Mutations in a minibinder against a bacterial RidA family protein

The target is a bacterial RidA family protein: MTERIIPASQQAMYDNFHFAPGVKTGDLLIMSGQVGMDASGKCPEDLTEQFRLAFQNIEAILEEAGGALTDIVEMTSYHIGMREHLREFIAVKDELISEPYPAWTAIGCTELAMPGAVVEIRAQAVLS

The starting binder has this sequence: SLFSAAEKKEIRRQSALIKSALLVPRIFFHEETKGGKKKEEGDAEFDRMFAEINKTEAELLAL

Modelled complex:
Amino acid sequence: MTERIIPASQQAMYDNFHFAPGVKTGDLLIMSGQVGMDASGKCPEDLTEQFRLAFQNIEAILEEAGGALTDIVEMTSYHIGMREHLREFIAVKDELISEPYPAWTAIGCTELAMPGAVVEIRAQAVLS
Amino acid sequence: SLFSAAEKKEIRRQSALIKSALLVPRIFFHEETKGGKKKEEGDAEFDRMFAEINKTEAELLAL
Repeated sequence: MTERIIPASQQAMYDNFHFAPGVKTGDLLIMSGQVGMDASGKCPEDLTEQFRLAFQNIEAILEEAGGALTDIVEMTSYHIGMREHLREFIAVKDELISEPYPAWTAIGCTELAMPGAVVEIRAQAVLS
Repeated sequence: SLFSAAEKKEIRRQSALIKSALLVPRIFFHEETKGGKKKEEGDAEFDRMFAEINKTEAELLAL
């Protein structure tokens, strides 16, 4: 059975841009990429703060589905200016992601869809 | 307090829904404007709208 997981904070994105924050099928949760945008639509210029927000936005989807960050089994992070910022991203990831560690791919890119975003994280989780 | 824990949770959820709806016009505004005084004035207007939503939520939760 397939279910859409839509935190209230992302309802309008579902309704207007026609993508689901999460799609749950069985125990697998597939999530759309999340950027470090706050509730007012701003991506902080402080990149550590922006990176934390990106993970917090993933966590909001997980919590809506009854899960937690520890349920992530795979993630891909897309970075603008990766060579300059990856160390800071890893530090934030190490603060928030604990064992067992997910599979992880980091890719540099030219642009992301959301203005001001320098990271987008696409993740998948296995929920019990 | 005037509201139960469950009612407070619903107040927060409704506030999140309203803010989510406001993001759509904000995103279109950012995509349509490149900068300058018009962008600054529009961003300030959106900031005021979000602040009012947050203020209303805080006042309701304090009852």

All structures and binding effects here are computed, not measured, and may be mistaken.

Changing binder leucine 23 to phenylalanine is predicted to weaken binding. The leucine, on the first helix, rests against target Met13 and Ser40. A rigid ring may fit poorly there, but the variant cannot be placed reliably on the target. The starting design remains the baseline.

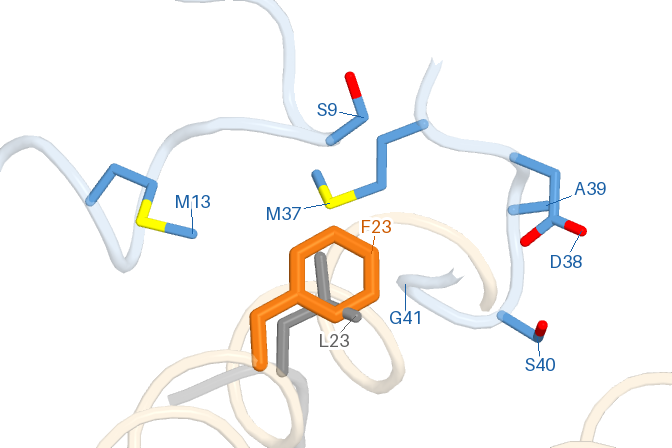
Leucine 23 to phenylalanine near target Met13 and Ser40, with the old side chain gray, the new one orange and target residues blue. These views use one predicted model apiece and draw its polar contacts as dashes; some don't hold up in repeat predictions, and the text doesn't count them.

With binder lysine 19 mutated to leucine, predicted affinity falls sharply. The lysine only grazes target Ala39, and the variant has no dependable bound structure, so the contacts do not explain so large a loss.

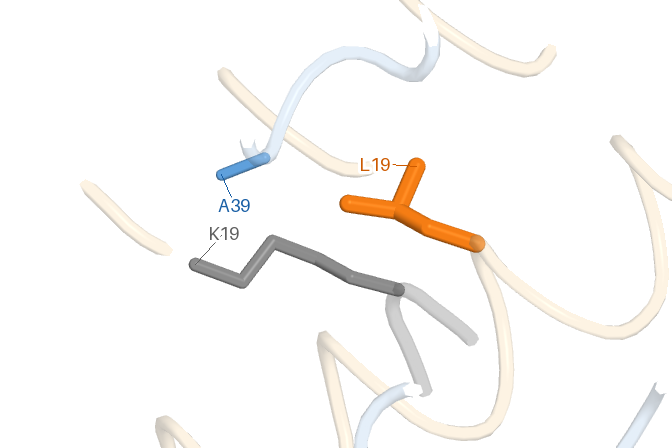
Lysine 19 to leucine beside target Ala39.

The variant taking binder leucine 17 to isoleucine underperforms in silico. Leucine lies against target Ala8 and Gln11, while the variant's placement is uncertain. Since these side chains are equal in size and both hydrophobic, shape probably matters here.

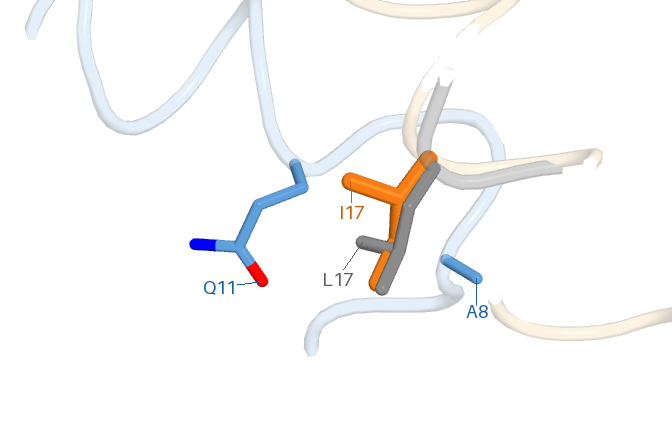
Leucine 17 to isoleucine with target Ala8 and Gln11.

Mutating binder phenylalanine 28 to methionine makes the modelled interaction stronger. Both residues contact target Phe17, but the flexible methionine may settle against that ring more easily than another aromatic group does. This variant becomes the baseline.

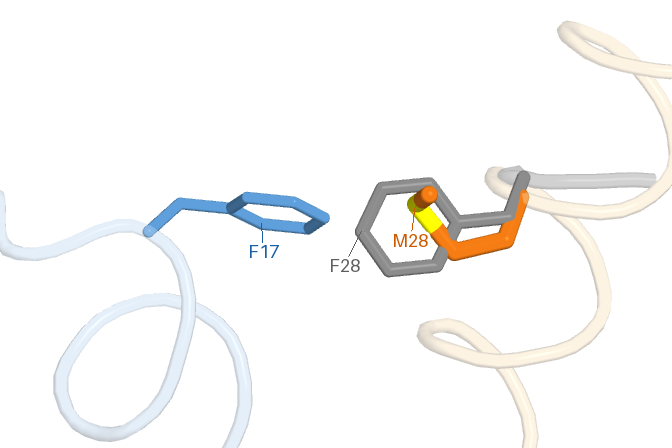
Phenylalanine 28 to methionine next to target Phe17.

Changing binder serine 20 to valine gives a variant that is far inferior by the score. Serine hydrogen-bonds to the target backbone at Ser9, Gln11 and Ala12, where a loop runs into a helix. No trustworthy complex emerges with valine, whose branched, nonpolar side chain probably leaves those backbone groups without a partner.

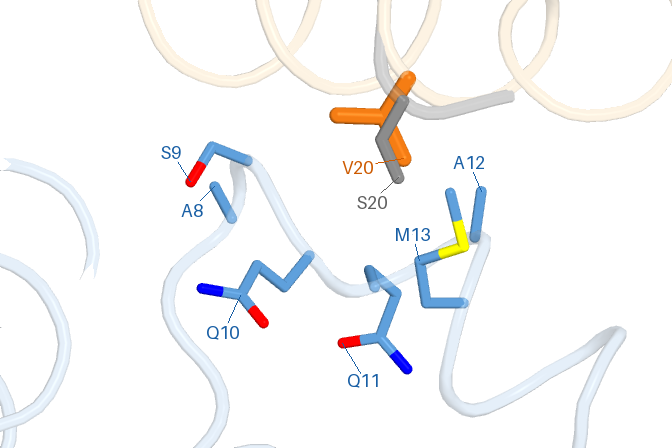
Serine 20 to valine alongside target residues Ala8 through Met13.

Two binder mutations together, leucine 23 to alanine and glutamate 31 to leucine, raise predicted affinity. Ala23 gives up packing against target Ser40 and only brushes Met13 and Gly41. Leu31 lies against the nonpolar ring of target Pro115, which glutamate scarcely reaches. Binder Arg26 and Ile27 gain contact with target Gly41 and Met37 respectively, although binder Ser20 loses its hydrogen bond to target Gln11. The smaller alanine may let the helix settle closer while leucine adds hydrophobic contact, but their contributions cannot be separated. Both enter the baseline.

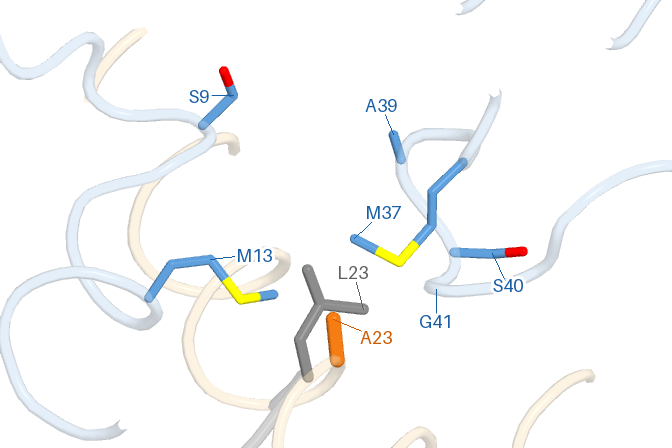
Leucine 23 to alanine among target Met13, Ser40 and Gly41.

Mutating binder serine 20 to asparagine is predicted to strengthen binding. Asparagine keeps the hydrogen bonds to the backbone of target Ser9 and Ala12, restores the bond to Gln11 and also bonds to Met13. Its packing spreads from target Ser9 to Gln10, Ala12 and Met13. An amide reaches farther than a hydroxyl and has separate donor and acceptor groups, which plausibly suits this stretch of backbone. Asn20 is carried forward.

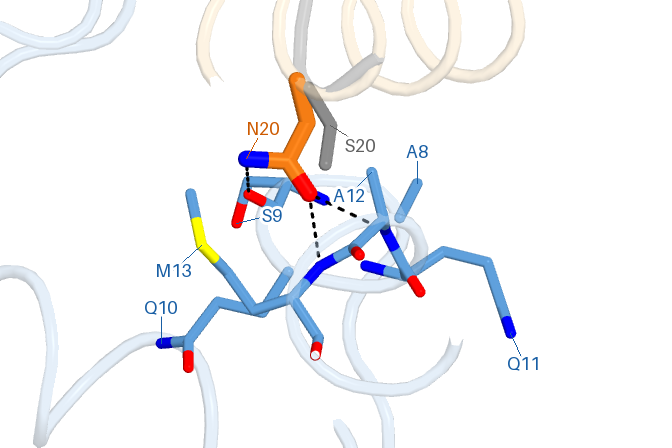
Serine 20 to asparagine alongside target residues Ala8 through Met13.

The modelled interaction gets weaker on changing binder isoleucine 27 to tyrosine. Isoleucine sits in a hydrophobic patch formed by target Met13, Phe17, Met37 and Met114. Tyrosine gains contact with target Pro115 and a hydrogen bond to the backbone of Ala113, but leaves Met13 and Met37. The new bond apparently does not repay the lost packing.

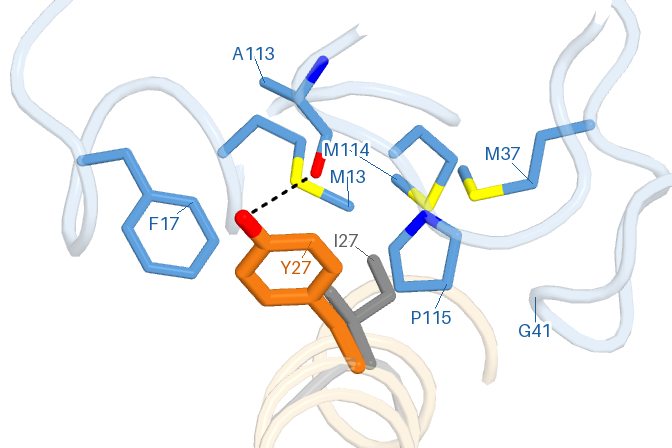
Isoleucine 27 to tyrosine with target Met13, Phe17, Met37 and Ala113 through Pro115.

A variant combining binder leucine 31 to tyrosine with phenylalanine 50 to threonine is inferior by the score. Tyr31 trades packing against target Pro115 for a hydrogen bond to the Ala113 backbone, while Thr50, on the second helix, still meets target Ser40. Binder Lys19 and Ala23 also gain contact with that serine, and binder Asn20 exchanges its backbone bond to target Met13 for one to Ala39. Lost hydrophobic surface at either mutated position could be responsible.

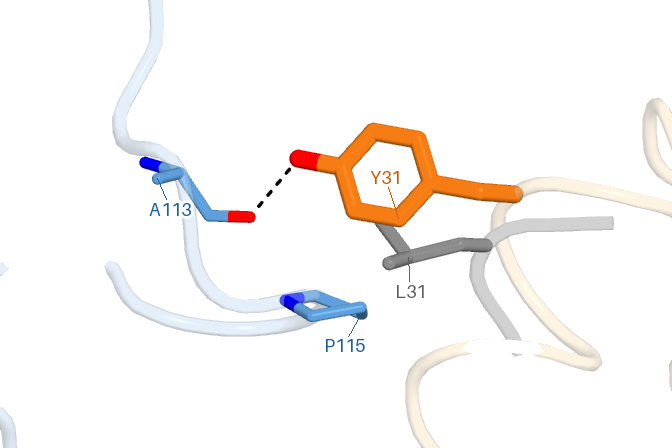
Leucine 31 to tyrosine near target Ala113 and Pro115.

Changing binder alanine 23 to isoleucine is predicted to weaken binding greatly. Isoleucine presses against target Met37 and Gly41, where alanine makes only glancing contacts with its surroundings. Elsewhere, binder Ala16 parts from target Ala8, and binder Asn20 loses its bond to target Met13. The added bulk seems to lever the helix away from more valuable interactions.

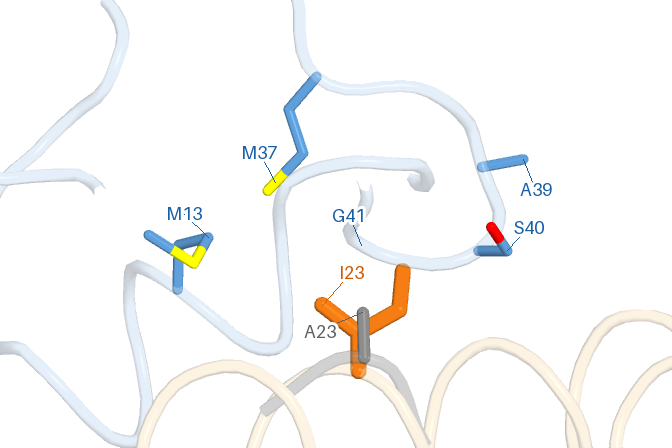
Alanine 23 to isoleucine among target Met13, Met37 and Gly41.

When binder alanine 16 goes to lysine and histidine 30 to glutamate, predicted affinity falls steeply. In the baseline, the alanine nestles against target Ala8 and Ser9, and the histidine against target Pro115. Both mutations put charge at packing sites, which may be costly, but the variant's binding geometry is too uncertain to show which matters more.

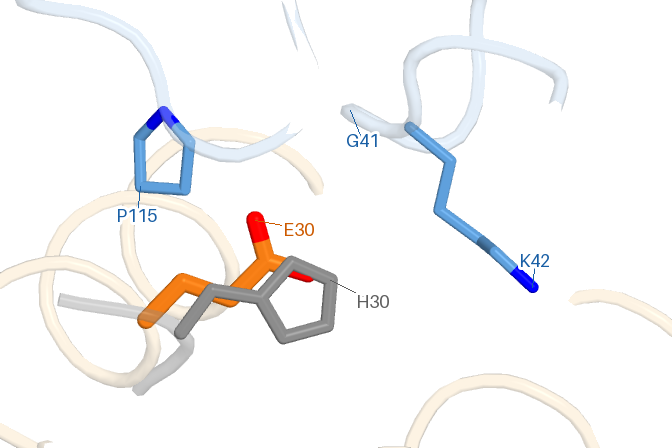
Histidine 30 to glutamate with target Gly41, Lys42 and Pro115.

Pairing binder lysine 19 to arginine with leucine 31 to glutamate yields a variant that underperforms in silico. Arginine keeps the positive charge but only skims target Ala39, against which the lysine now rests. Glutamate still contacts target Pro115, though a carboxylate is probably a poorer partner for that ring. Either change could account for the decline.

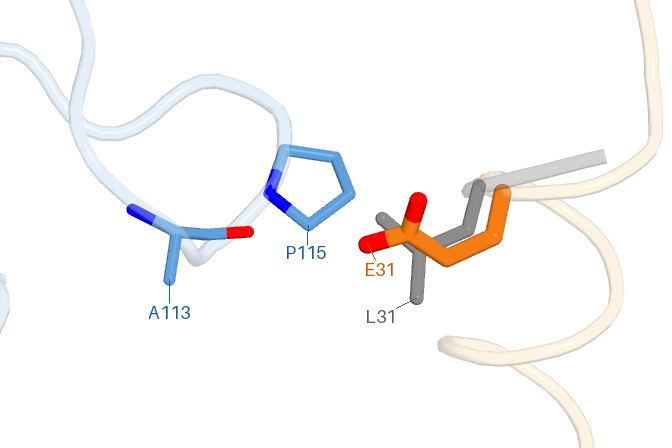
Leucine 31 to glutamate near target Ala113 and Pro115.

With binder asparagine 20 and arginine 26 both mutated to histidine, the modelled interaction gets much weaker. His20 retains the packing partners of asparagine but hydrogen-bonds only to target Ser9. His26 keeps the bond to the target Ser40 backbone and relieves the close approach of like charges at Lys42, while its packing shifts from Gly41 to Ser40. Binder Phe50 gains contact with target Ala39. The bonds lost at position 20 are a likely cause, though neither mutation is tested alone.

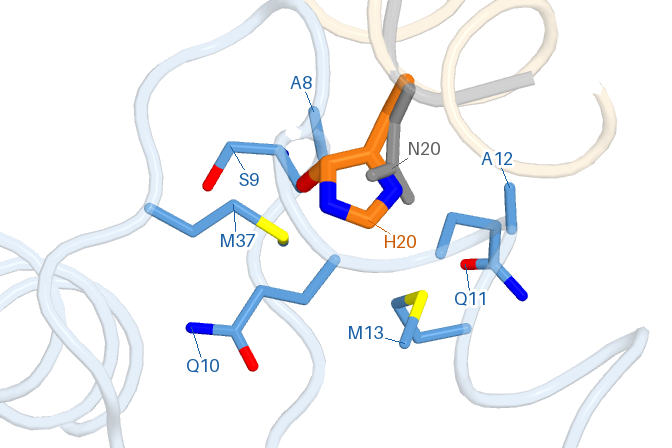
Asparagine 20 to histidine with target Ala8 through Met13 and Met37.

The combination of binder leucine 17 to tryptophan and alanine 23 to valine is far inferior by the score. Tryptophan loses the packing against target Ala8 and Gln11 and finds no lasting replacement. Valine meets target Met37 and Gly41, as isoleucine does, and binder Ala16 again separates from target Ala8. Binder Asn20 loses contact with target Gln10 and its bond to Gln11. The pattern suggests crowding at position 23, possibly compounded by the tryptophan.

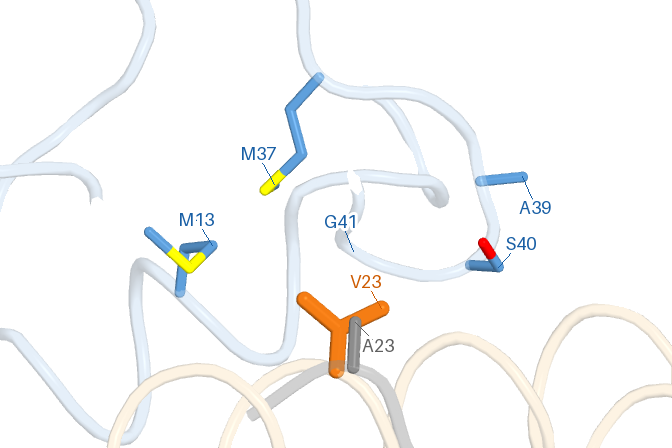
Alanine 23 to valine among target Met13, Met37 and Gly41.

Binder isoleucine 27 to tyrosine, now joined by phenylalanine 50 to tyrosine, underperforms by a wide margin in silico. Tyr27 again abandons target Met13 and Met37 for Ala113 and Pro115, while Tyr50 stays against target Ser40. Binder Leu31 loses target Pro115, and binder Asn20 loses its bond to target Met13. The decline exceeds that with Tyr27 alone, suggesting that the hydroxyl at position 50 adds a cost in this setting.

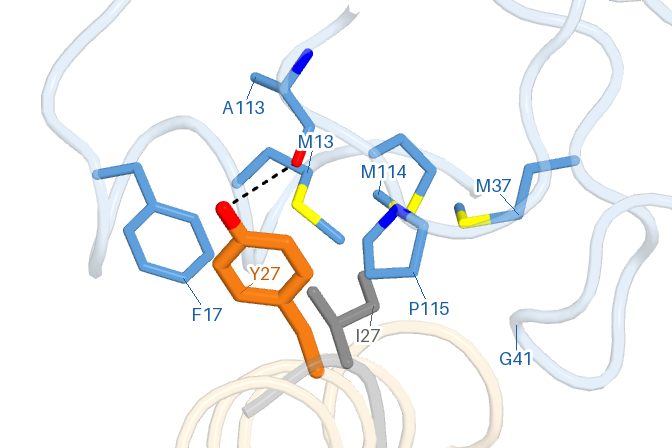
Isoleucine 27 to tyrosine amid target Met13, Phe17, Met37 and Ala113 through Pro115.

Mutating binder asparagine 20 to aspartate causes a large fall in predicted affinity. Aspartate keeps the backbone bonds to target Gln11 and Ala12 but loses those to Ser9 and Met13, along with the Met13 packing. Binder Ala16 also leaves target Ala8. Although similar in shape, a carboxylate cannot donate hydrogen bonds as an amide does, and its charge is probably costly to bury.

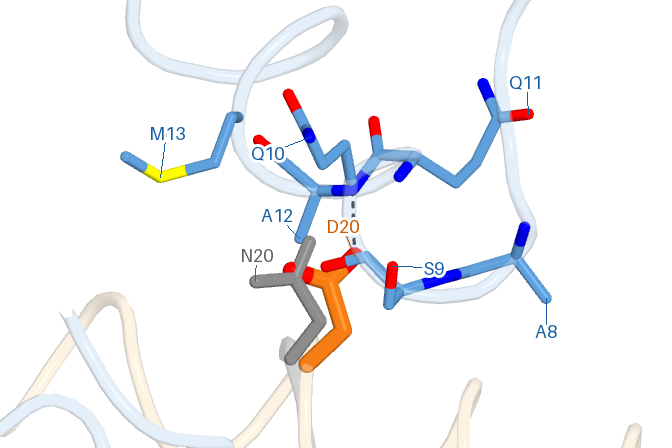
Asparagine 20 to aspartate alongside target residues Ala8 through Met13.

Changing binder leucine 17 to asparagine makes the modelled interaction far weaker. The variant has no well-defined position on the target, but a short polar side chain presumably cannot reproduce the packing of leucine against target Ala8 and Gln11.

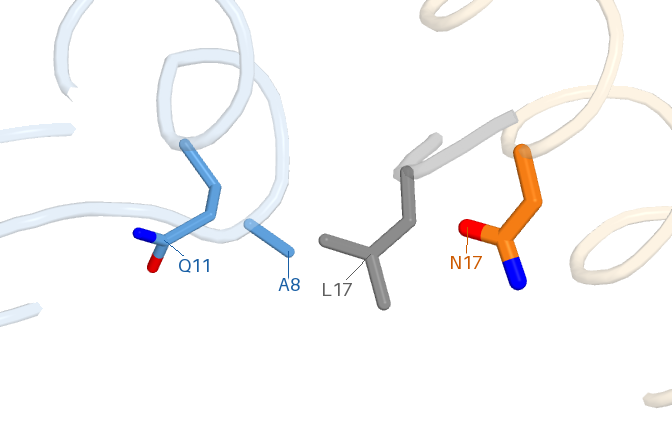
Leucine 17 to asparagine with target Ala8 and Gln11.

The best design is therefore the baseline carrying serine 20 to asparagine, leucine 23 to alanine, phenylalanine 28 to methionine and glutamate 31 to leucine. It is far superior to the starting binder by the score, and its interface is predicted with confidence. Its sequence is: SLFSAAEKKEIRRQSALIKNALAVPRIMFHLETKGGKKKEEGDAEFDRMFAEINKTEAELLAL

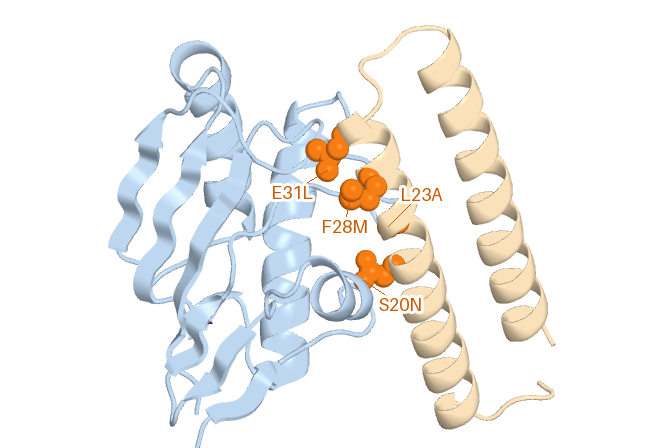
The final complex, with the target pale blue, the binder pale orange and the side chains that differ from the start as orange spheres.

Against this target, the predictions favor a helix that combines a polar anchor with hydrophobic packing. The anchor is binder Asn20, whose neutral amide bonds to the target backbone from Ser9 to Met13. The favored packing places binder Leu17 against target Ala8 and Gln11, binder Ile27 in the methionine-rich patch, and binder Met28 against target Phe17. A small alanine appears to suit position 23, and leucine at position 31 covers target Pro115, although the evidence for that leucine comes only from paired mutations. Binder Lys19 is worth retaining, as probably are Ala16, Arg26, His30 and Phe50. The packing of binder Val24 and the salt bridge from binder Asp47 to target Lys42 persist but are untested.

The predictions disfavor valine or aspartate at position 20, and probably histidine, along with bulky or branched residues at 23, tyrosine at 27, and the tested departures from leucine at 17. They also discourage adding a local contact at the expense of the backbone hydrogen bonds or the hydrophobic patch.